# Designing a minibinder against a Dasania sulfur transferase

The target was a TIGR01244 family sulfur transferase from Dasania, or possibly one domain of it.

Target sequence: MKRHTAAFTTAEQIQPSDVAAIAAKGYSLIINNRPDNEAEGQPSSDEIAQAAADAGLQYAHIPIQRSLPQNAIDEMASQLQKAQGPSFAFCRTGTRSTNLWLCTLKGAEQAQAIEHAKTLGYDLSLAKQALNL

Starting minibinder, 93 residues: NIIRILLRIIIIQLRILEAVVGGIEAPDLRDLVQEQIRTGQELIQLAQRLLRDPGASRAERQEFIRRAIRNQQRFEMHMKEIREDFEEQAQNQ

A model of the two together, with the target as the first chain:
Amino acid sequence: MKRHTAAFTTAEQIQPSDVAAIAAKGYSLIINNRPDNEAEGQPSSDEIAQAAADAGLQYAHIPIQRSLPQNAIDEMASQLQKAQGPSFAFCRTGTRSTNLWLCTLKGAEQAQAIEHAKTLGYDLSLAKQALNL
Amino acid sequence: NIIRILLRIIIIQLRILEAVVGGIEAPDLRDLVQEQIRTGQELIQLAQRLLRDPGASRAERQEFIRRAIRNQQRFEMHMKEIREDFEEQAQNQ
């Protein structure tokens, strides 16, 4: 997992059994950006949601494929705004989660987050397309 | 026989994926498609074993059917993404 700010972390695919540790680290919200059934053996959104509920975490499923539609950006922004603590987002590699999150930011904060995400090693092609950069 | 029907579908879909995977430029998508090819090969082996063994349990047959249906759904998802990748390549030429 890679921390972008004190409030936001992205990671590769988690298992239901990882959720208790995420809660213990102080996260309040898990956001799943991976479509169900993308790979054999992938935990379903429902399985992660149940583990989140059992651990007292909020959960949202905002699946992303090859584009960042405005409704996904808006829903991501809404969930992050409502979060009562740090948020943890995942997909297959963390890349889609990172790109979607960058699109919820504006101005200097967004520019700074883009540069930091590059230093974390994420491919930012999706955000660049959506932001027309 | 449902297992035989699903086996035929998996073989056809695997051949399509093998034919297109080398042209995928998006690395994340290429990795996903390669993983589906490996899963397809495993499912083919499982189907052939089940067809050879009249004593295979109902649970084993049901699990194969579940995995095969999910594999078909995954194929549809990945083919949509592959088409989009090829379209993007054409636009960037």

The site lay mostly on target loops, with a polar, acidic stretch from D36 to E40, the Q65–R66 pair, and a basic patch around R92 and R96. The binder faced it with helices 2 and 3. All structures and binding effects here were computed, not measured.

Each round mutated the binder's parent sequence, meaning the best design up to that point.

## Round 1: A26→D and M77→F

Loop residue A26 grazed target R66, while M77 in helix 3 lay against target E38. Following these mutations, the predicted complex was less stable. D26 formed a salt bridge with R66, and F77 shifted to target P35 and Q65. The bulky ring may have fitted poorly, but neither mutation was isolated.

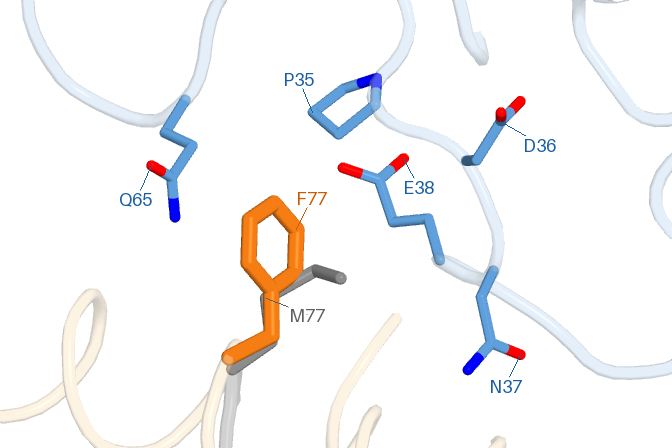
M77→F near target P35, E38 and Q65, with the old side chain gray, the new one orange and target residues blue. Throughout, dashed lines are the polar contacts of just the one model drawn; the text follows the consensus of the predictions, so the two can differ.

## Round 2: R74→K and D85→T

In helix 3, R74 hydrogen-bonded to target N37, lay along E38–E40 and paired with E40; D85 paired with target R66. Given these mutations, expected binding was greatly diminished, and no reliable pose emerged. Lysine probably could not reproduce arginine's hydrogen bonds, though losing D85's charge may also have mattered.

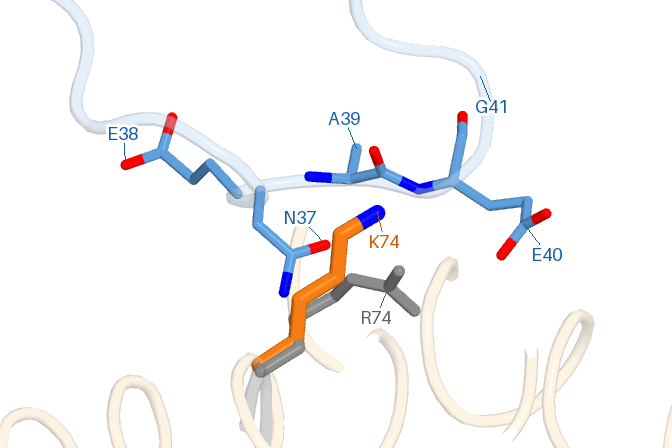
R74→K laid onto the earlier pose, beside target N37–G41.

## Round 3: D28→E and E81→A

D28 in helix 2 paired with target R92. E81 in helix 3 touched target Q65 and R66 but sat near the like-charged target E38. The mutations seemed to enhance predicted affinity, and both were kept. E28 reached target R96 as well as R92, despite now lying near E38, and A81 rested on Q65. Longer reach and relieved repulsion at 81 plausibly outweighed several polar contacts lost elsewhere.

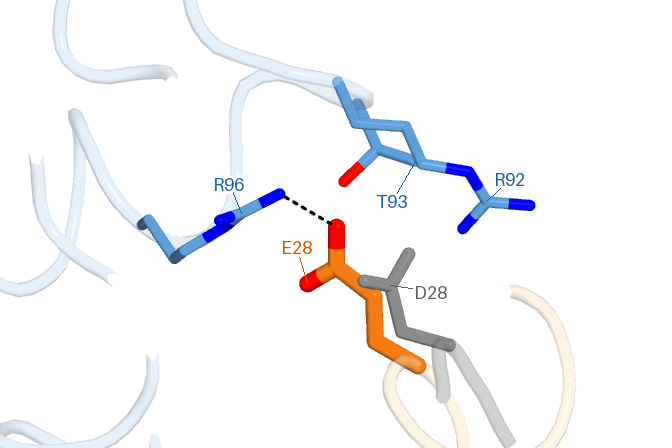
D28→E beside target R92, T93 and R96.

## Round 4: R70→V and M77→R

R70 in helix 3 hydrogen-bonded to target N37, and M77 touched target E38 and Q65. Predicted affinity fell sharply relative to the parent sequence, leaving no trustworthy pose. Valine lacks side-chain hydrogen-bond donors, a likely cost at N37, although R77 may have contributed.

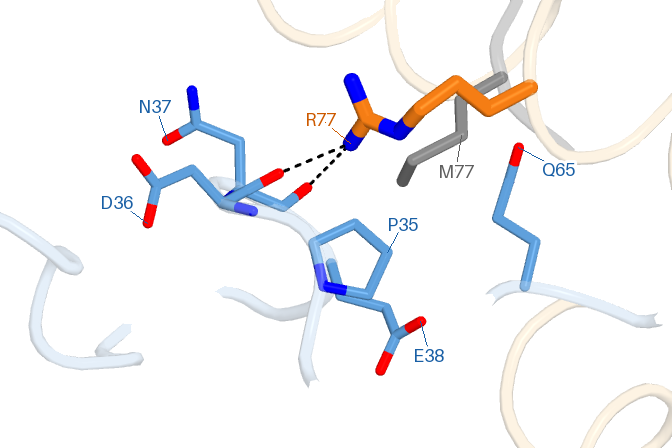
M77→R near target P35–E38 and Q65.

## Round 5: A26→D and L32→I

A26 still only brushed target R66, and L32 in helix 2 sat against target E38 and R92. The pair produced tighter predicted binding and was carried forward. D26 formed a salt bridge with R66, I32 kept leucine's partners, and binder E28 traded its R92 bridge for a hydrogen bond to target T93. Either mutation could have helped; the result cast more suspicion on F77 in round 1.

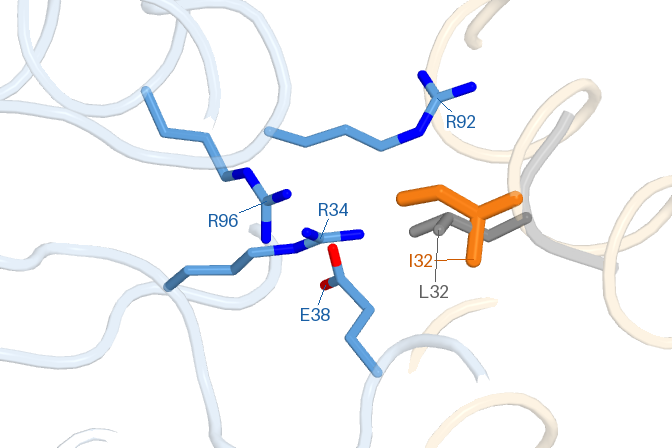
L32→I among target R34, E38, R92 and R96.

## Round 6: A81→L

The binder's small A81 touched only target Q65. Computed binding strength for the leucine variant was higher, so it became the parent sequence. L81 covered both Q65 and R66, and binder E28 and D31 regained their bridges to target R92. Leucine probably suited the aliphatic stems of Q65 and R66, adding contact without bringing charge near target E38.

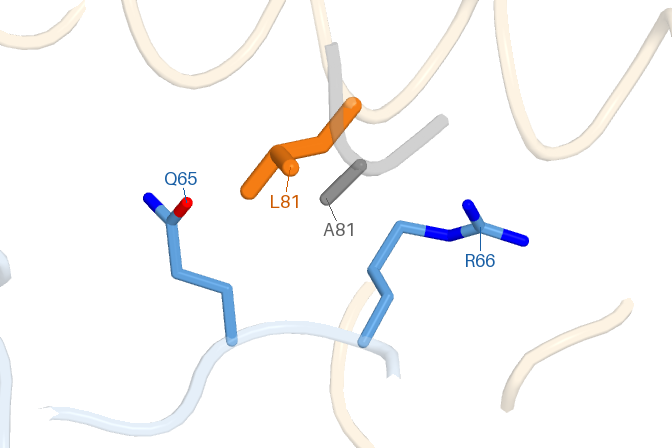
A81→L against target Q65 and R66.

## Round 7: Q72→D and L81→E

Q72 in helix 3 had no consistent target partner, and L81 covered target Q65 and R66. With these mutations, the modelled complex was much less stable. D72 stayed out of contact, E81 hydrogen-bonded to Q65, and binder D31 lost target R92. Replacing a hydrophobic contact with charge likely hurt, and aspartate may have weakened the helix.

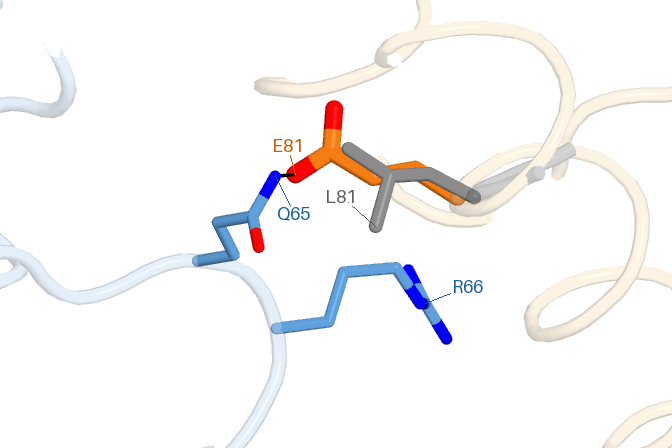
L81→E beside target Q65 and R66.

## Round 8: E28→D and L81→E

Binder E28 bridged target R92 and R96, while L81 lay over target Q65 and R66. Given these reversions, the model expected diminished binding. D28 kept both bridges but no longer nestled against R96, and E81 still touched Q65 and R66. The milder drop than in round 7 suggested that D72 had added to that loss.

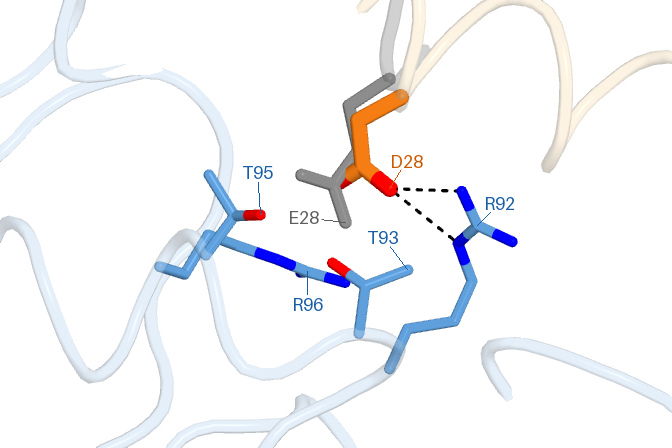
E28→D near target R92, T93 and R96.

## Round 9: D31→W and E88→W

D31 in helix 2 paired with target R92, and E88 in helix 3 with target R66. The two tryptophans seemed to diminish predicted affinity greatly. W31 leaned on R92, which lost contact with binder I32, and W88 only skimmed target Q129. Aromatic bulk apparently could not replace the two salt bridges.

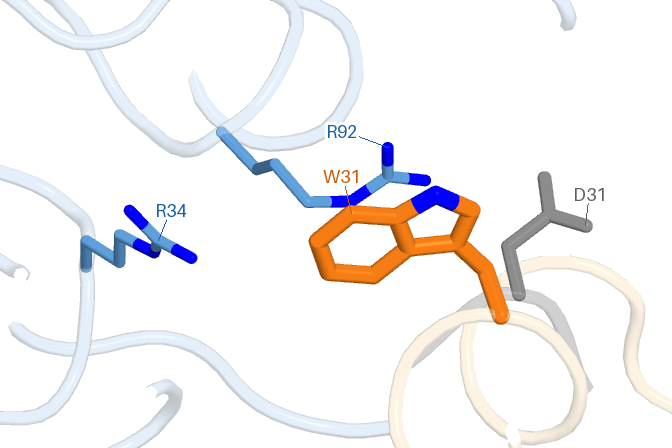
D31→W beside target R34 and R92.

## Round 10: E28→K

Binder E28 held salt bridges to target R92 and R96. After this single mutation, predicted affinity dropped steeply, with no dependable pose. A positive charge facing two arginines most likely turned attraction into repulsion.

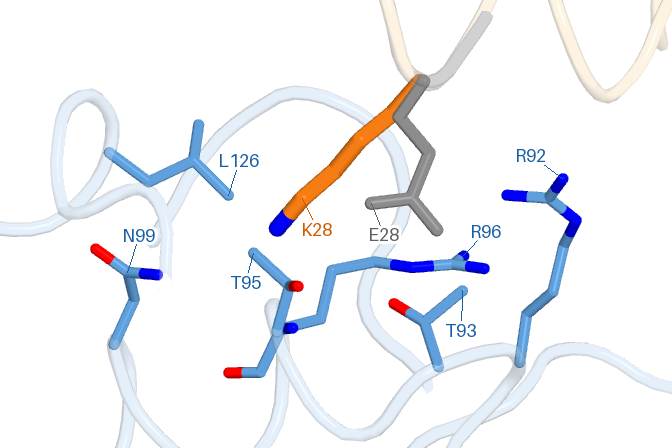
E28→K laid onto the earlier pose, near target R92, T93 and R96.

## Round 11: Q34→R

Q34 in helix 2 made no lasting target contact. The mutation left predicted binding essentially unaltered and was not kept. R34 of the binder found no partner either, which probably explained the tolerance.

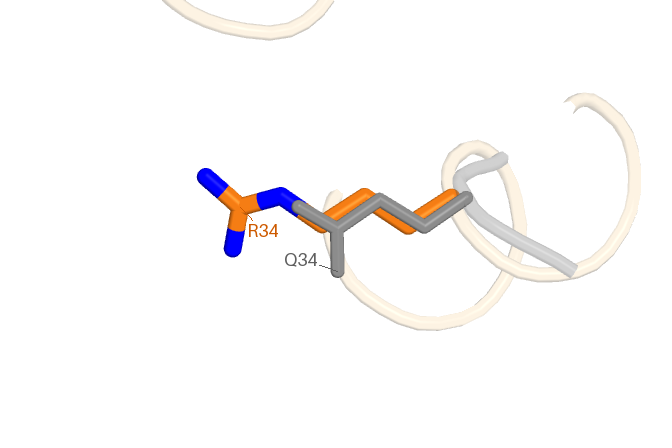
Q34→R, with no target residue close enough to be drawn.

## Round 12: D26→I and E84→A

By now, loop residue D26 only grazed target R66, as did E84 in helix 3. Computed binding strength for this variant was far below that of the parent sequence. I26 remained marginal and A84 settled against R66. These contacts did not explain the loss, though removing two acids near an arginine may have weakened longer-range attraction.

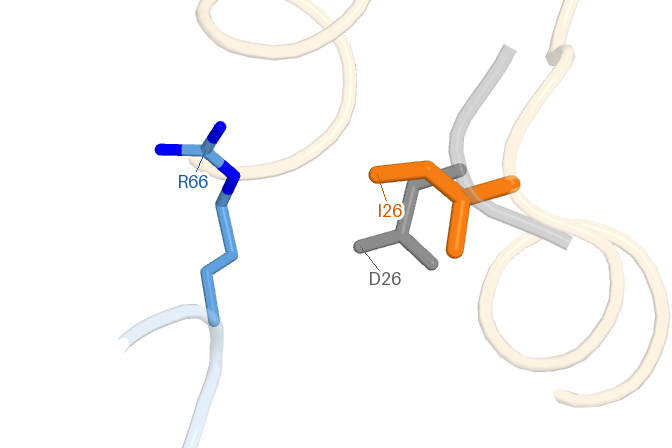
D26→I near target R66.

## Round 13: I32→M

Binder I32 sat against target E38 and R92. Following the mutation, the predicted complex was less stable. M32 touched the same residues, but binder D31 lost its R92 bridge and E28 no longer lay against target R96. The longer, more flexible side chain may have unsettled these neighbors.

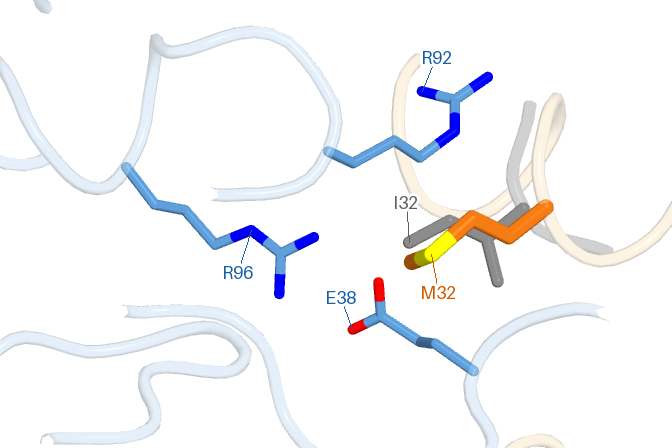
I32→M among target E38, R92 and R96.

## Round 14: R67→S and L81→Q

R67 in helix 3 formed a salt bridge with target E40, and L81 covered target Q65 and R66. Expected binding was diminished. S67 scarcely reached E40, while Q81 kept leucine's partners. The lost bridge and the more polar residue at 81 were both plausible causes.

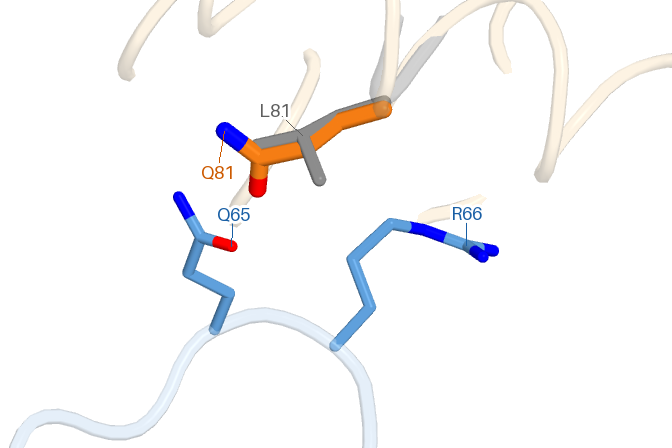
L81→Q against target Q65 and R66.

## Round 15: R70→K and R74→E

Both binder arginines hydrogen-bonded to target N37, and R74 also paired with target E40. The mutations appeared to reduce modelled affinity severely, and no credible pose was found. E74 would have faced target E38 and E40 with like charge, and K70 offered fewer hydrogen-bond donors.

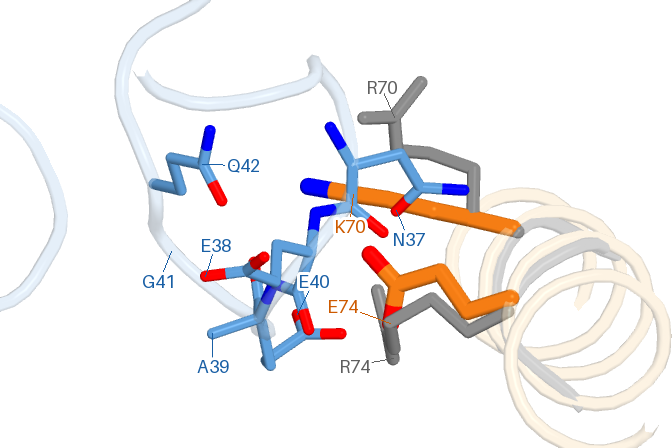
R70→K and R74→E laid onto the earlier pose, beside target N37–Q42.

## Round 16: E28→Q and L81→Q

Binder E28 paired with target R92 and R96, and L81 rested on target Q65 and R66. Predicted affinity decreased against the parent sequence. Q28 hydrogen-bonded to R96 without either salt bridge, Q81 kept leucine's partners, and binder D31 lost R92. Neutralizing position 28 seemed less damaging than reversing its charge, though its cost could not be separated from that of Q81.

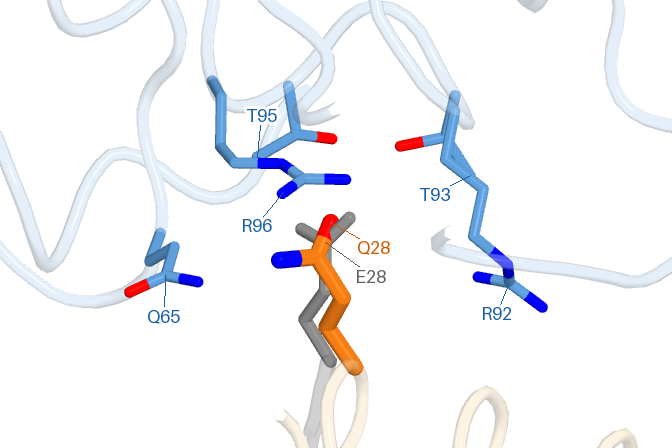
E28→Q near target R92, T93 and R96.

## Round 17: I32→T and R74→N

Binder I32 contacted target E38 and R92, while R74 spanned target N37–E40. The pair produced far weaker predicted binding and no reliable pose. Asparagine lacked arginine's reach and charge, and threonine offered less hydrophobic surface; either could have been responsible.

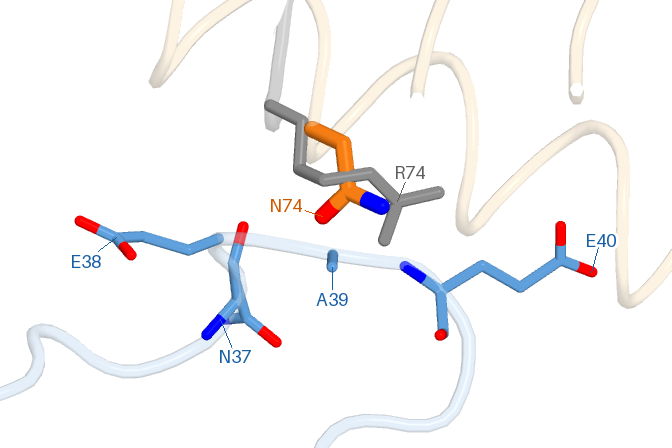
R74→N near target N37–E40.

## Round 18: R67→K and H78→Y

Binder R67 paired with target E40, and H78 in helix 3 lightly touched target E38. Modelled binding strength was much lower than for the parent sequence. K67 touched E40 without a salt bridge, and Y78 hydrogen-bonded to the E38 backbone. Binder E35 replaced D31 as a partner of target R92. Since serine at 67 had accompanied a milder drop, the bulky tyrosine may have shared the blame.

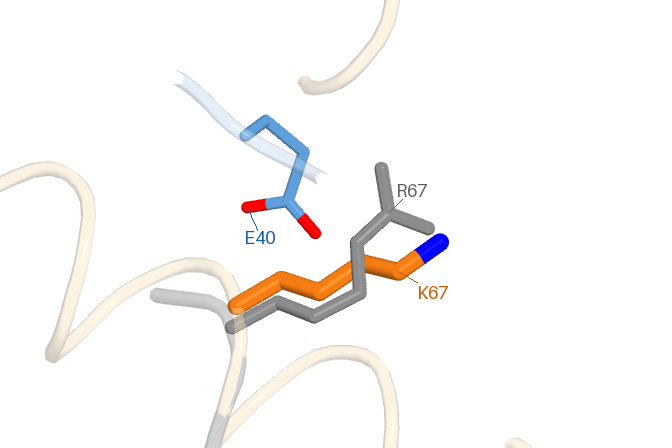
R67→K beside target E40.

## Round 19: E28→L and D31→N

Both helix 2 acids paired with target R92, and E28 also with target R96. Following these mutations, the computed complex was far less stable, with no convincing pose. Removing both charges probably left the basic patch without its main partners.

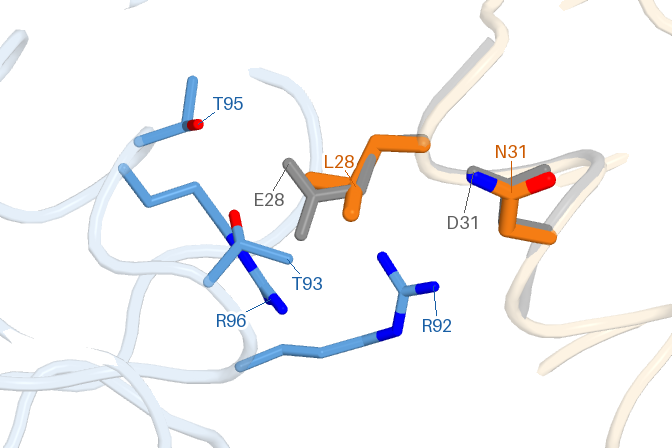
E28→L and D31→N laid onto the earlier pose, near target R92, T93 and R96.

## The final design

The best design came from round 6 and carried A26→D, D28→E, L32→I and E81→L. It was predicted to bind far better than the start, with a confidently modelled interface.

Final sequence: NIIRILLRIIIIQLRILEAVVGGIEDPELRDIVQEQIRTGQELIQLAQRLLRDPGASRAERQEFIRRAIRNQQRFEMHMKLIREDFEEQAQNQ

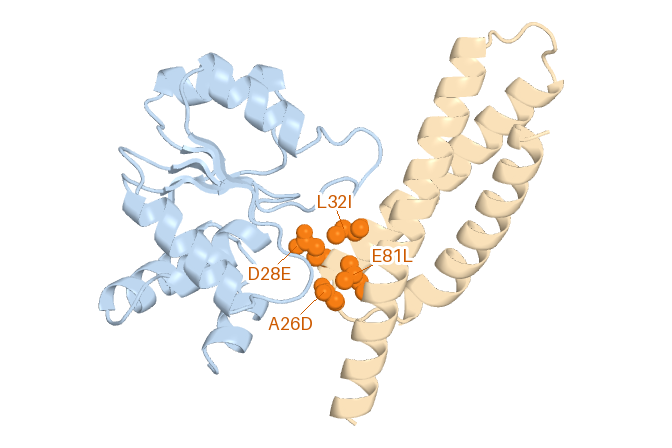
The final complex, with the target pale blue, the binder pale orange and side chains that differ from the start as orange spheres.

## What the target wanted

The predictions favored complementary charge at each patch. Binder E28 and D31 met the target's R92–R96 patch, and E88 met target R66, with acids at 26 and 84 possibly assisting. Binder arginines at 67, 70 and 74 engaged target N37–E40, with T39 also resting on E40. Every variant that replaced R70 or R74 lost a reliable pose, although each carried two mutations.

Mid-sized aliphatic residues were favored at two binder positions: leucine at 81, over target Q65 and R66, and isoleucine rather than methionine at 32, against target E38 and R92. Position 34 tolerated arginine.

The predictions argued most directly against a positive charge at 28. With less certainty, because the mutations were paired, they disfavored polar residues at 81, lysine in place of the interface arginines, and aromatics at 31, 77, 78 or 88.